# A minibinder at the helix and loop site of TonB

An isoleucine at the start of a helix marked this site on the target, the energy transducer TonB from Bacteroidales. The starting binder, 89 residues long, gathered nonpolar side chains around it and hydrogen-bonded to its backbone. All structures and outcomes here came from computation, with no assay behind them.

Target sequence: MKKILIIIAVLLFLQASAQGYRSCEDKQLLVSKLSHICKYPIKLQASNQEAIVAIEYKTDNKGNVVKRKVVDCNNKKFKSATLEAFDKVKNIRINKLQQTDTIYFQYKIQGSLTPIHPLTDVEIIGYGSYDIPILMK

Starting binder: GLRRIPYSSFTPEDIKNQRVYQATDKDGNPVLAVVITDKNGNIYIGPLPADAPESEEEKAEFVNVRDLTDADKAKLSPEILALVEKYLQ

Predicted structure:
């Protein structure tokens, strides 16, 4: 049952509406950079695995990311790849606003019935595992 | 020689699609044959040992299938050769 994810999404939406305009540009800079570098792990794509991973981060008053952690994840195999991608961009200077925010990553296999979650910030598409055509022998 | 491009040099935006095929190498070892089509229509193939740790994925080496000579193709397993020839059609 995914009631916990739904409840968290509703609560984050309500709080983001109150605070979101002041911090939105900083988050969107990170999301833009992450969308350029976050790739589908090859072996997880080969096994047709999917995930949603949420990384909470905190910045100091100079715009440096000083803390980050995974706060939600429905497939632990994606944690290390997602953290590695985040760590490649966390040293990019963003707005000098001290803030806490969350970036949602969704790994989805093309053509699967899994819907794109409304809170997804970074969408990573994989194409799954294929058999080599037998007729080519 | 044959130009080899590491997986780390591909950005997600350059990848039009990435397909992963389960195959074997010439010695019978399990490999993942990764095929990348870039946004310009170039097609790259790179083998990754099936037991390779995730940390080795960024080092996987890719070659453009159109750059493979007949001598290069003779070194491929039958499964990998069939895959290459599918993408050359």
């Amino acid at each position: 049952m995914k009631k916990i994810l739904i409840i968290i999404a509703v609560l984050l939406f309500l709080q983001a509406s109150a605070q979101g305009y002041r911090s939105c540009e900083d988050k969107q800079l990170l999301v833009s950079k992450l969308s350029h570098i976050c790739k589908y792990p090859i072996k997880l794509q080969a096994s047709n695995q999917e995930a949603i991973v949420a990384i909470e981060y905190k910045t100091d008053n100079k715009g440096n990311v000083v803390k980050r952690k995974v706060v939600d994840c429905n497939n632990k195999k994606f944690k290390s790849a997602t953290l590695e991608a985040f760590d490649k961009v966390k040293n990019i200077r963003i707005n000098k606003l001290q803030q806490t925010d969350t970036i949602y990553f969704q790994y989805k296999i093309q053509g699967s019935l899994t819907p794109i979650h409304p809170l997804t910030d970074v969408e990573i598409i994989g194409y799954g595992s294929y058999d080599i055509p037998i007729l080519m022998k | 020689g044959l130009r080899r491009i590491p997986y780390s040099s591909f950005t997600p935006e350059d990848i039009k699609n990435q397909r992963v095929y389960q195959a074997t190498d010439k010695d019978g070892n399990p490999v993942l044959a990764v095929v990348i089509t870039d946004k310009n229509g170039n097609i790259y193939i790179g083998p990754l040992p099936a037991d390779a740790p995730e940390s080795e994925e960024e080092k996987a080496e890719f070659v453009n299938v159109r750059d493979l000579t007949d001598a290069d193709k003779a070194k491929l397993s039958p499964e990998i050769l069939a895959l290459v020839e599918k993408y050359l059609q």

That isoleucine, target Ile42, lay against binder Tyr7, Val20, Val34, Leu48 and Glu57. Nearby, target Lys39 formed a salt bridge with binder Glu58. The binder's first strand ran along a target loop, pairing with the backbone of its Tyr130. Each mutant was built on, and compared with, the current lead, meaning the best design up to that point.

## The first strand and its approach

The first mutant carried Gln22→Lys/Lys86→Phe. Binder Gln22 had hydrogen-bonded to target Ser129, and Lys86, in the binder's fourth helix, had rested on target Pro133. In predicted binding, the pair made the design far superior to the start. Lys22 lay against target Ser129 and made a backbone hydrogen bond with Tyr130, while Phe86 covered target Pro133 and Leu135. Longer strand pairing and a ring on a nonpolar patch could each have helped. Both swaps were carried forward.

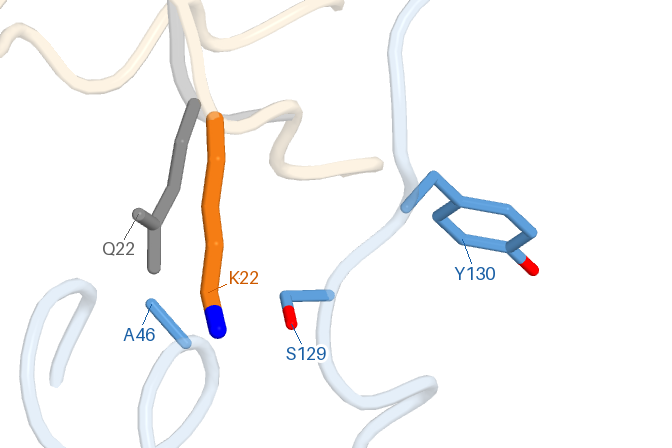
Gln22→Lys, with the old side chain gray, the new one orange, and target Ala46, Ser129 and Tyr130 blue. These views use one predicted model apiece and draw its polar contacts as dashes; a bond that most other predictions lack is treated as absent in the text.

In Gln18→Phe/Leu48→Ile, the binder's loop glutamine had hydrogen-bonded to target Gln45 and the Tyr40 backbone, and its third-strand leucine had touched target Ile42. With these swaps, modelled binding weakened. Phe18 leaned on target Gln45 and Tyr127, and Ile48 still met Ile42. The ring may have been poor compensation for the lost hydrogen bonds.

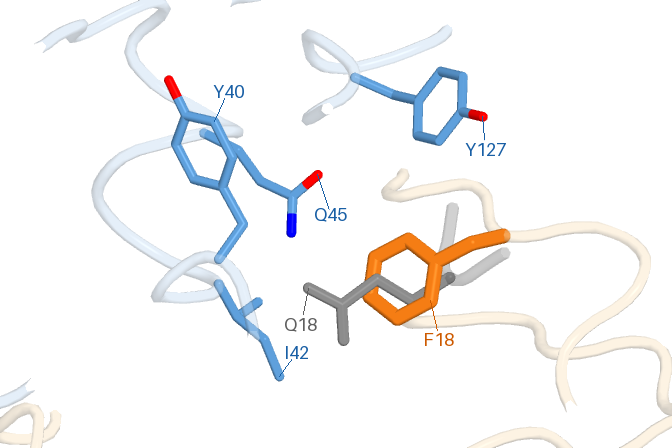
Gln18→Phe beside target Tyr40, Ile42, Gln45 and Tyr127.

Ile15→Leu/Lys16→Met altered the binder's first helix, where Ile15 had touched target Lys39 and Lys16 had bonded to the backbone of target Ser35. The complex was predicted to form far less readily. Leu15 kept its partner, but Met16 only grazed target Tyr127. Methionine has no amine to offer a backbone carbonyl, which plausibly contributed.

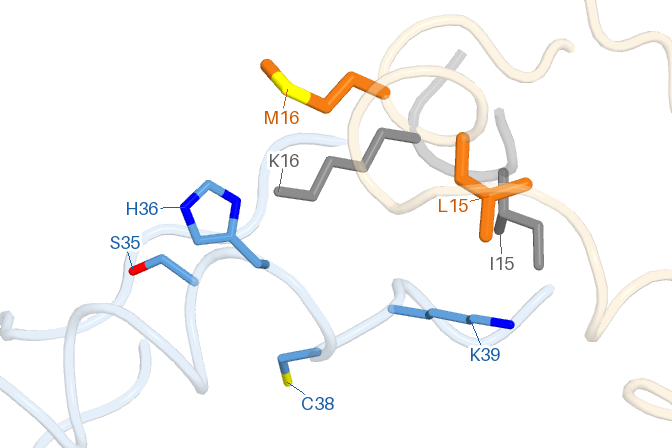
Ile15→Leu/Lys16→Met near target Ser35, His36, Cys38 and Lys39.

Lys22→Phe/Glu54→Leu replaced the strand lysine beside target Ser129 and Tyr130, and a second-helix glutamate that had brushed target Pro41, Leu44, Lys77 and Ser80. The computed verdict was much worse binding. The mutant could not be placed reliably on the target, so no contacts were available to explain the cost of making both positions nonpolar.

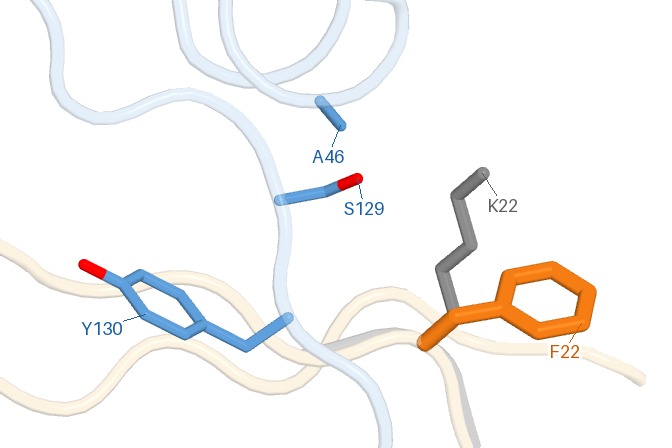
Lys22→Phe overlaid on the earlier pose, with target Ala46, Ser129 and Tyr130.

Next came Tyr21→Trp/Glu57→Tyr. The strand's Tyr21 had lain across target Tyr130, Ile132 and Pro133, and Glu57, in the binder's second helix, had bonded to the backbone of target Ile42 and Lys43. The prediction was a loss. Trp21 reached target Leu135 in place of Pro133, and Tyr57 touched Ile42 and Lys43 without the hydrogen bonds. A carboxylate suits the free backbone amides at the start of a helix, so removing that cap probably hurt.

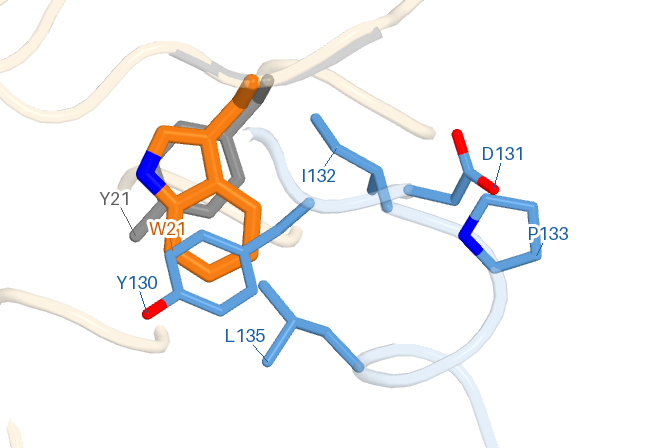
Tyr21→Trp against target Tyr130, Asp131, Ile132, Pro133 and Leu135.

Lys16→Ala/Lys22→Phe removed the lysine bonded to target Ser35 and the one alongside target Ser129 and Tyr130. Predicted binding moved sharply downward from the current lead, and no dependable pose emerged. Both mutants containing Phe22 shared this fate, casting suspicion on the ring, although it was never tested alone.

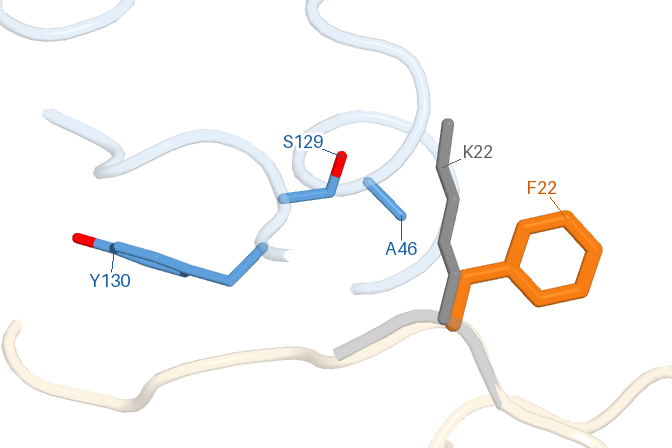
Lys22→Phe superposed on the earlier pose, near target Ala46, Ser129 and Tyr130.

## The polar rim at target Lys39 and Gln45

In Asn17→Arg/Glu58→Asp, the binder's first-helix asparagine had only skimmed target Tyr127, while its glutamate had paired with target Lys39. As a binder, this mutant was expected to be far inferior to the current lead. Asp58 kept the salt bridge and Arg17 found no lasting partner. Binder Lys16 and Gln18 lost hydrogen bonds to the target backbone, suggesting that the segment around position 17 had been disturbed.

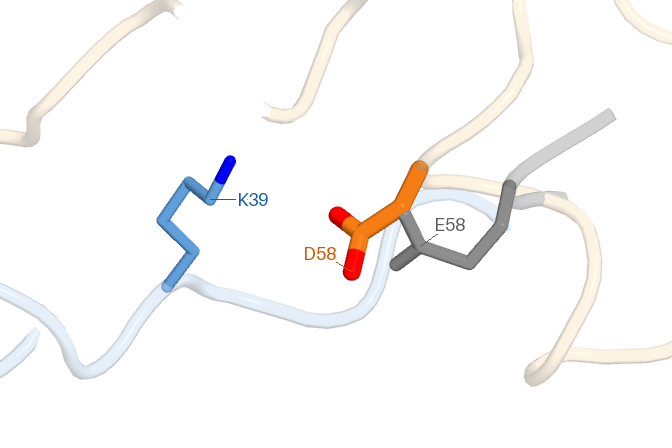
Glu58→Asp facing target Lys39.

Gln18→Pro/Leu48→Ile changed the glutamine bonded to target Tyr40 and Gln45, and the leucine on target Ile42. With this pair, predicted binding weakened. Pro18 made only glancing contact with target Gln45 and Tyr127, while Ile48 stayed on Ile42. Proline, like phenylalanine, lacks glutamine's side-chain amide, a possible common cause, but both mutants also carried Ile48.

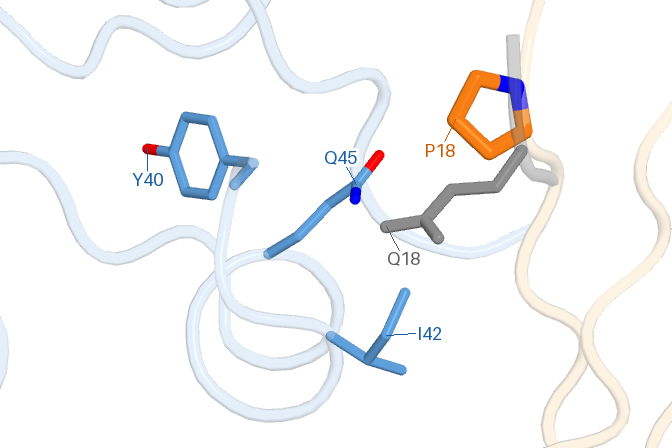
Gln18→Pro beside target Tyr40, Ile42 and Gln45.

Lys16→Glu/Gln18→Phe exchanged the binder residues that had hydrogen-bonded to target Ser35, Tyr40 and Gln45. The modelled complex formed less readily. Glu16 held no stable contact, and Phe18 simply rested on target Gln45. Neither new side chain could donate a hydrogen bond, which fitted a preference for donors along this rim.

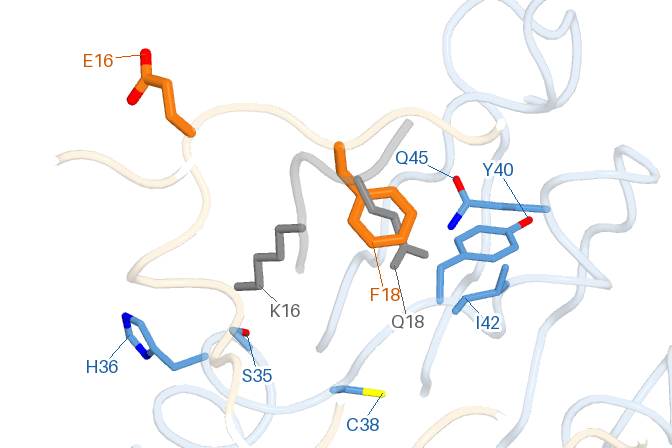
Lys16→Glu/Gln18→Phe near target Ser35, Tyr40, Ile42 and Gln45.

## The cluster around target Ile42

Asn17→Arg/Val20→Ile involved the asparagine near target Tyr127 and a central strand valine, which had touched target Ile42, Gln45 and Ala46 while pairing with the Tyr130 backbone. The verdict on predicted binding was that it worsened. Ile20 kept all but the Ala46 contact, and Arg17 again had no steady partner. Binder Lys16 and Gln18 lost the same bonds as in the other Arg17 mutant, pointing tentatively to the arginine.

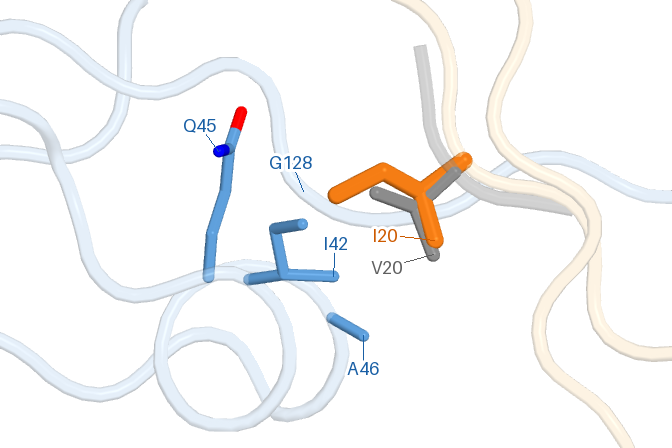
Val20→Ile among target Ile42, Gln45, Ala46 and Gly128.

Tyr7→Gln/Glu57→Lys replaced a binder loop tyrosine lying on target Lys39 and Ile42, along with the glutamate capping the target helix. The computation returned a large loss and no trustworthy pose. A positive charge is ill suited to the start of a helix, and glutamine offers less nonpolar surface than tyrosine, so either swap might have been responsible.

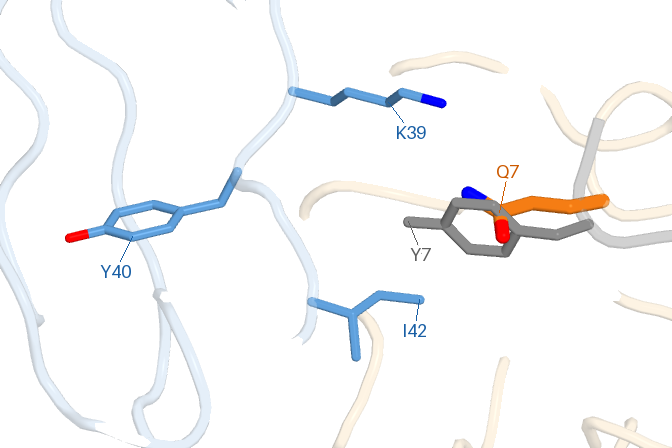
Tyr7→Gln overlaid on the earlier pose, with target Lys39, Tyr40 and Ile42.

Glu57→Phe/Phe86→Trp changed the same cap and the ring that had covered target Pro133 and Leu135. Relative to the current lead, modelled binding moved downward. Phe57 touched target Ile42 and Lys43 without bonding to their backbone, and Trp86 had no consistent contact. The missing cap and the vacated patch were both plausible causes.

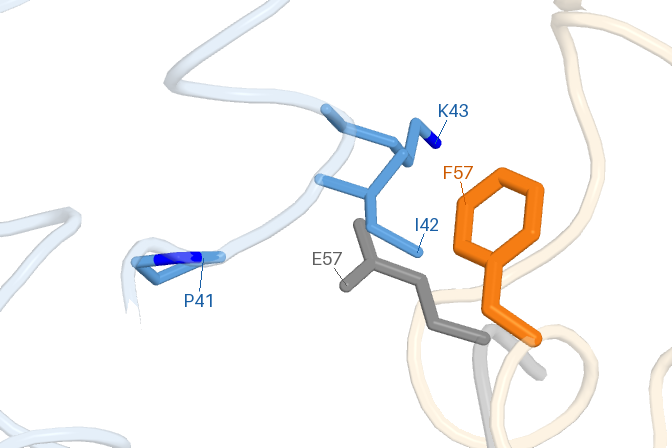
Glu57→Phe beside target Pro41, Ile42 and Lys43.

In Asn17→Lys/Leu48→Ile, the old binder residues had brushed target Tyr127 and pressed on target Ile42, respectively. The swaps were predicted to make the binder far inferior to the current lead. Lys17 engaged nothing steadily, and Ile48 retained its partner. As with Arg17, binder Lys16 and Gln18 lost bonds to the target backbone. A long cation at 17 may have unsettled them, though branching closer to the backbone at 48 could also have mattered.

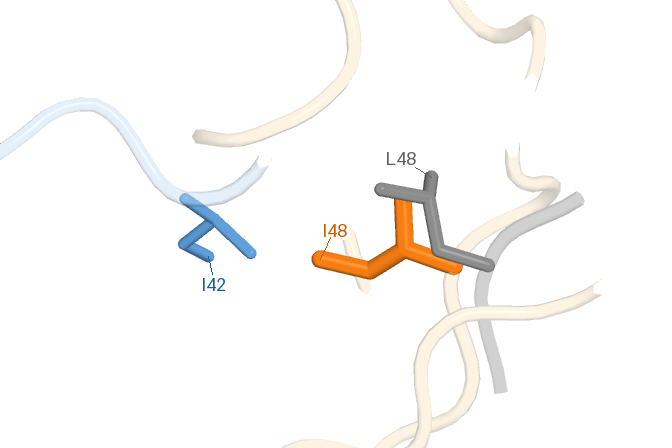
Leu48→Ile against target Ile42.

Asn17→Met/Val20→Trp altered that lightly engaged asparagine and the valine enclosed by target Ile42, Gln45 and Ala46. With these swaps, computed binding weakened greatly, and the binder's placement became uncertain. An indole was probably too bulky for the valine's space, although Met17 could not be cleared of blame.

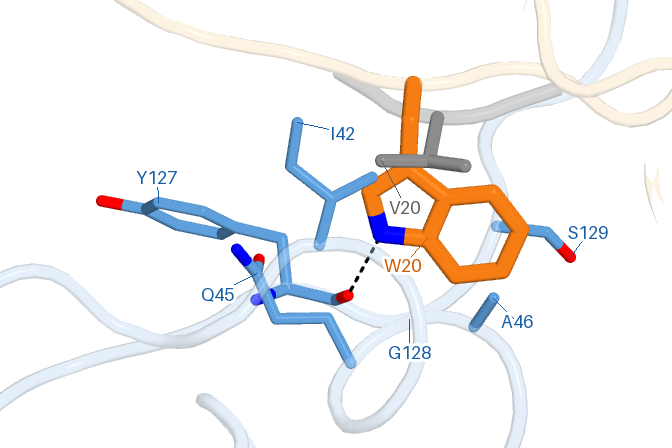
Val20→Trp with target Ile42, Gln45, Ala46 and Tyr127 to Ser129.

Val20→Ile/Asp70→Glu changed the same valine and a third-helix aspartate that had made no regular contact with the target. The complex was predicted to form more readily, and both swaps passed into the current lead. Ile20 touched target Ile42 and Gln45 and kept the Tyr130 pairing, while Glu70 stayed out of contact. Binder Pro12, Tyr21 and Lys22 gained contacts with target His36, Asp131 and the Ala46 backbone, respectively, although binder Gln18 lost hydrogen bonds. One extra carbon at 20 may have improved the fit. In that case Arg17 had masked the benefit earlier, but an indirect effect of Glu70 remained possible.

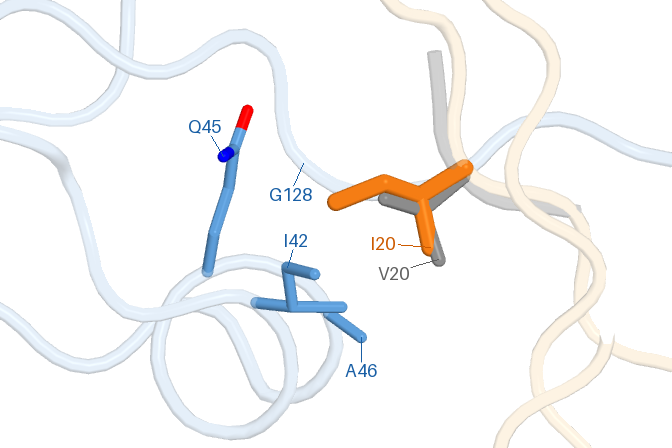
Val20→Ile beside target Ile42, Gln45, Ala46 and Gly128.

## The target's helix backbone and Tyr130 loop

In Ala52→Thr/Glu57→Asp, the binder's loop alanine had bonded through its backbone to target Lys43, and its glutamate had touched target Pro41 and Ile42 while capping the helix. The predicted verdict was worse binding. The pose shifted, and neither new residue stayed in touch with the target. Aspartate kept the charge but, being a carbon shorter, perhaps could not reach the amides; the bulkier Thr52 may also have interfered.

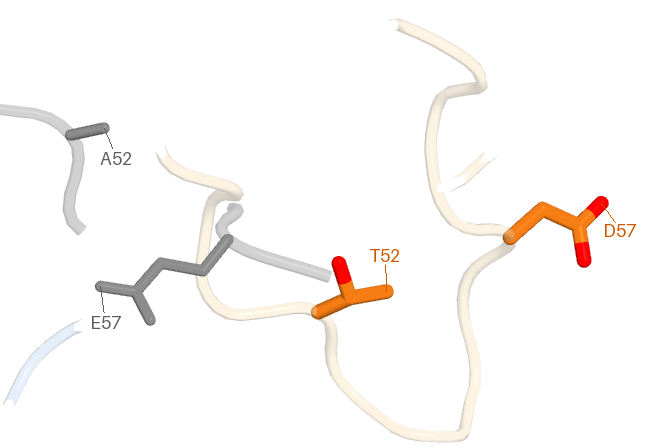
Ala52→Thr/Glu57→Asp, with the old binder laid onto the new pose and no target residue near enough to draw.

Arg19→Leu/Tyr21→Phe changed two binder strand residues that had rested on target Tyr130, the tyrosine also spanning target Asp131, Ile132 and Pro133. The computed result was a large loss. With no reliable pose, the contacts left it unexplained, and the roles of the arginine's charge and the tyrosine's hydroxyl could not be separated.

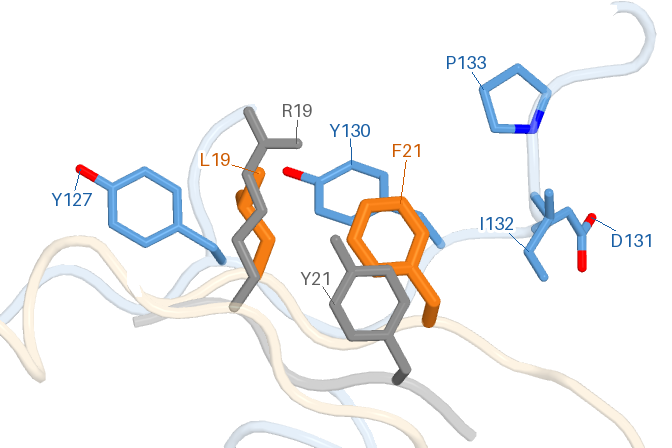
Arg19→Leu/Tyr21→Phe near target Tyr127, Tyr130, Asp131, Ile132 and Pro133.

## The interface as a whole

The best design carried Val20→Ile/Gln22→Lys/Asp70→Glu/Lys86→Phe. It was predicted to bind far better than the start, and its interface was modelled with confidence.

Final binder: GLRRIPYSSFTPEDIKNQRIYKATDKDGNPVLAVVITDKNGNIYIGPLPADAPESEEEKAEFVNVRDLTEADKAKLSPEILALVEFYLQ

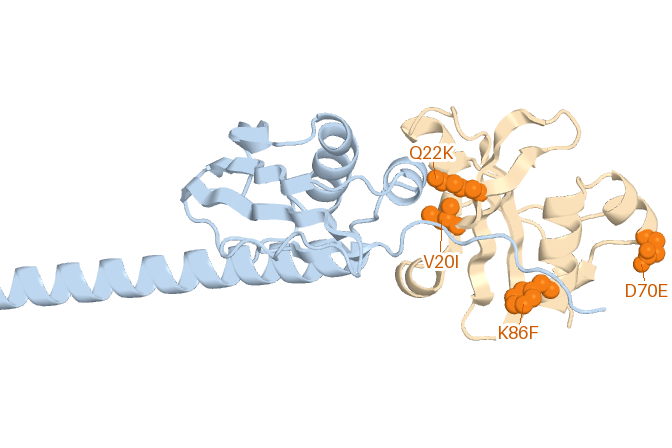
The final complex, with the target pale blue, the binder pale orange and the side chains that differ from the start as orange spheres.

The predictions favored a binder that enclosed target Ile42 with Tyr7, Ile20, Val34 and Leu48, and capped the adjoining backbone with Glu57. Position 20 appeared to suit a medium, branched aliphatic side chain, and position 57 a carboxylate with glutamate's reach. Binder Glu58 supplied the salt bridge to target Lys39. Along the target loop, the favored arrangement was backbone pairing with Tyr130, flanked by binder Arg19, Tyr21 and Lys22, with the ring of binder Phe86 over target Pro133 and Leu135.

The predictions disfavored mutants with a large ring at binder position 20 or 22, tryptophan at 21 or 86, isoleucine at 48, a long side chain at 17, or an aromatic, positive or shortened residue at 57. They also favored keeping the hydrogen-bond donors Lys16 and Gln18, although neither was among the final design's steady contacts. Because every swap came with a partner, these preferences remained inferences, firmest where different pairings agreed.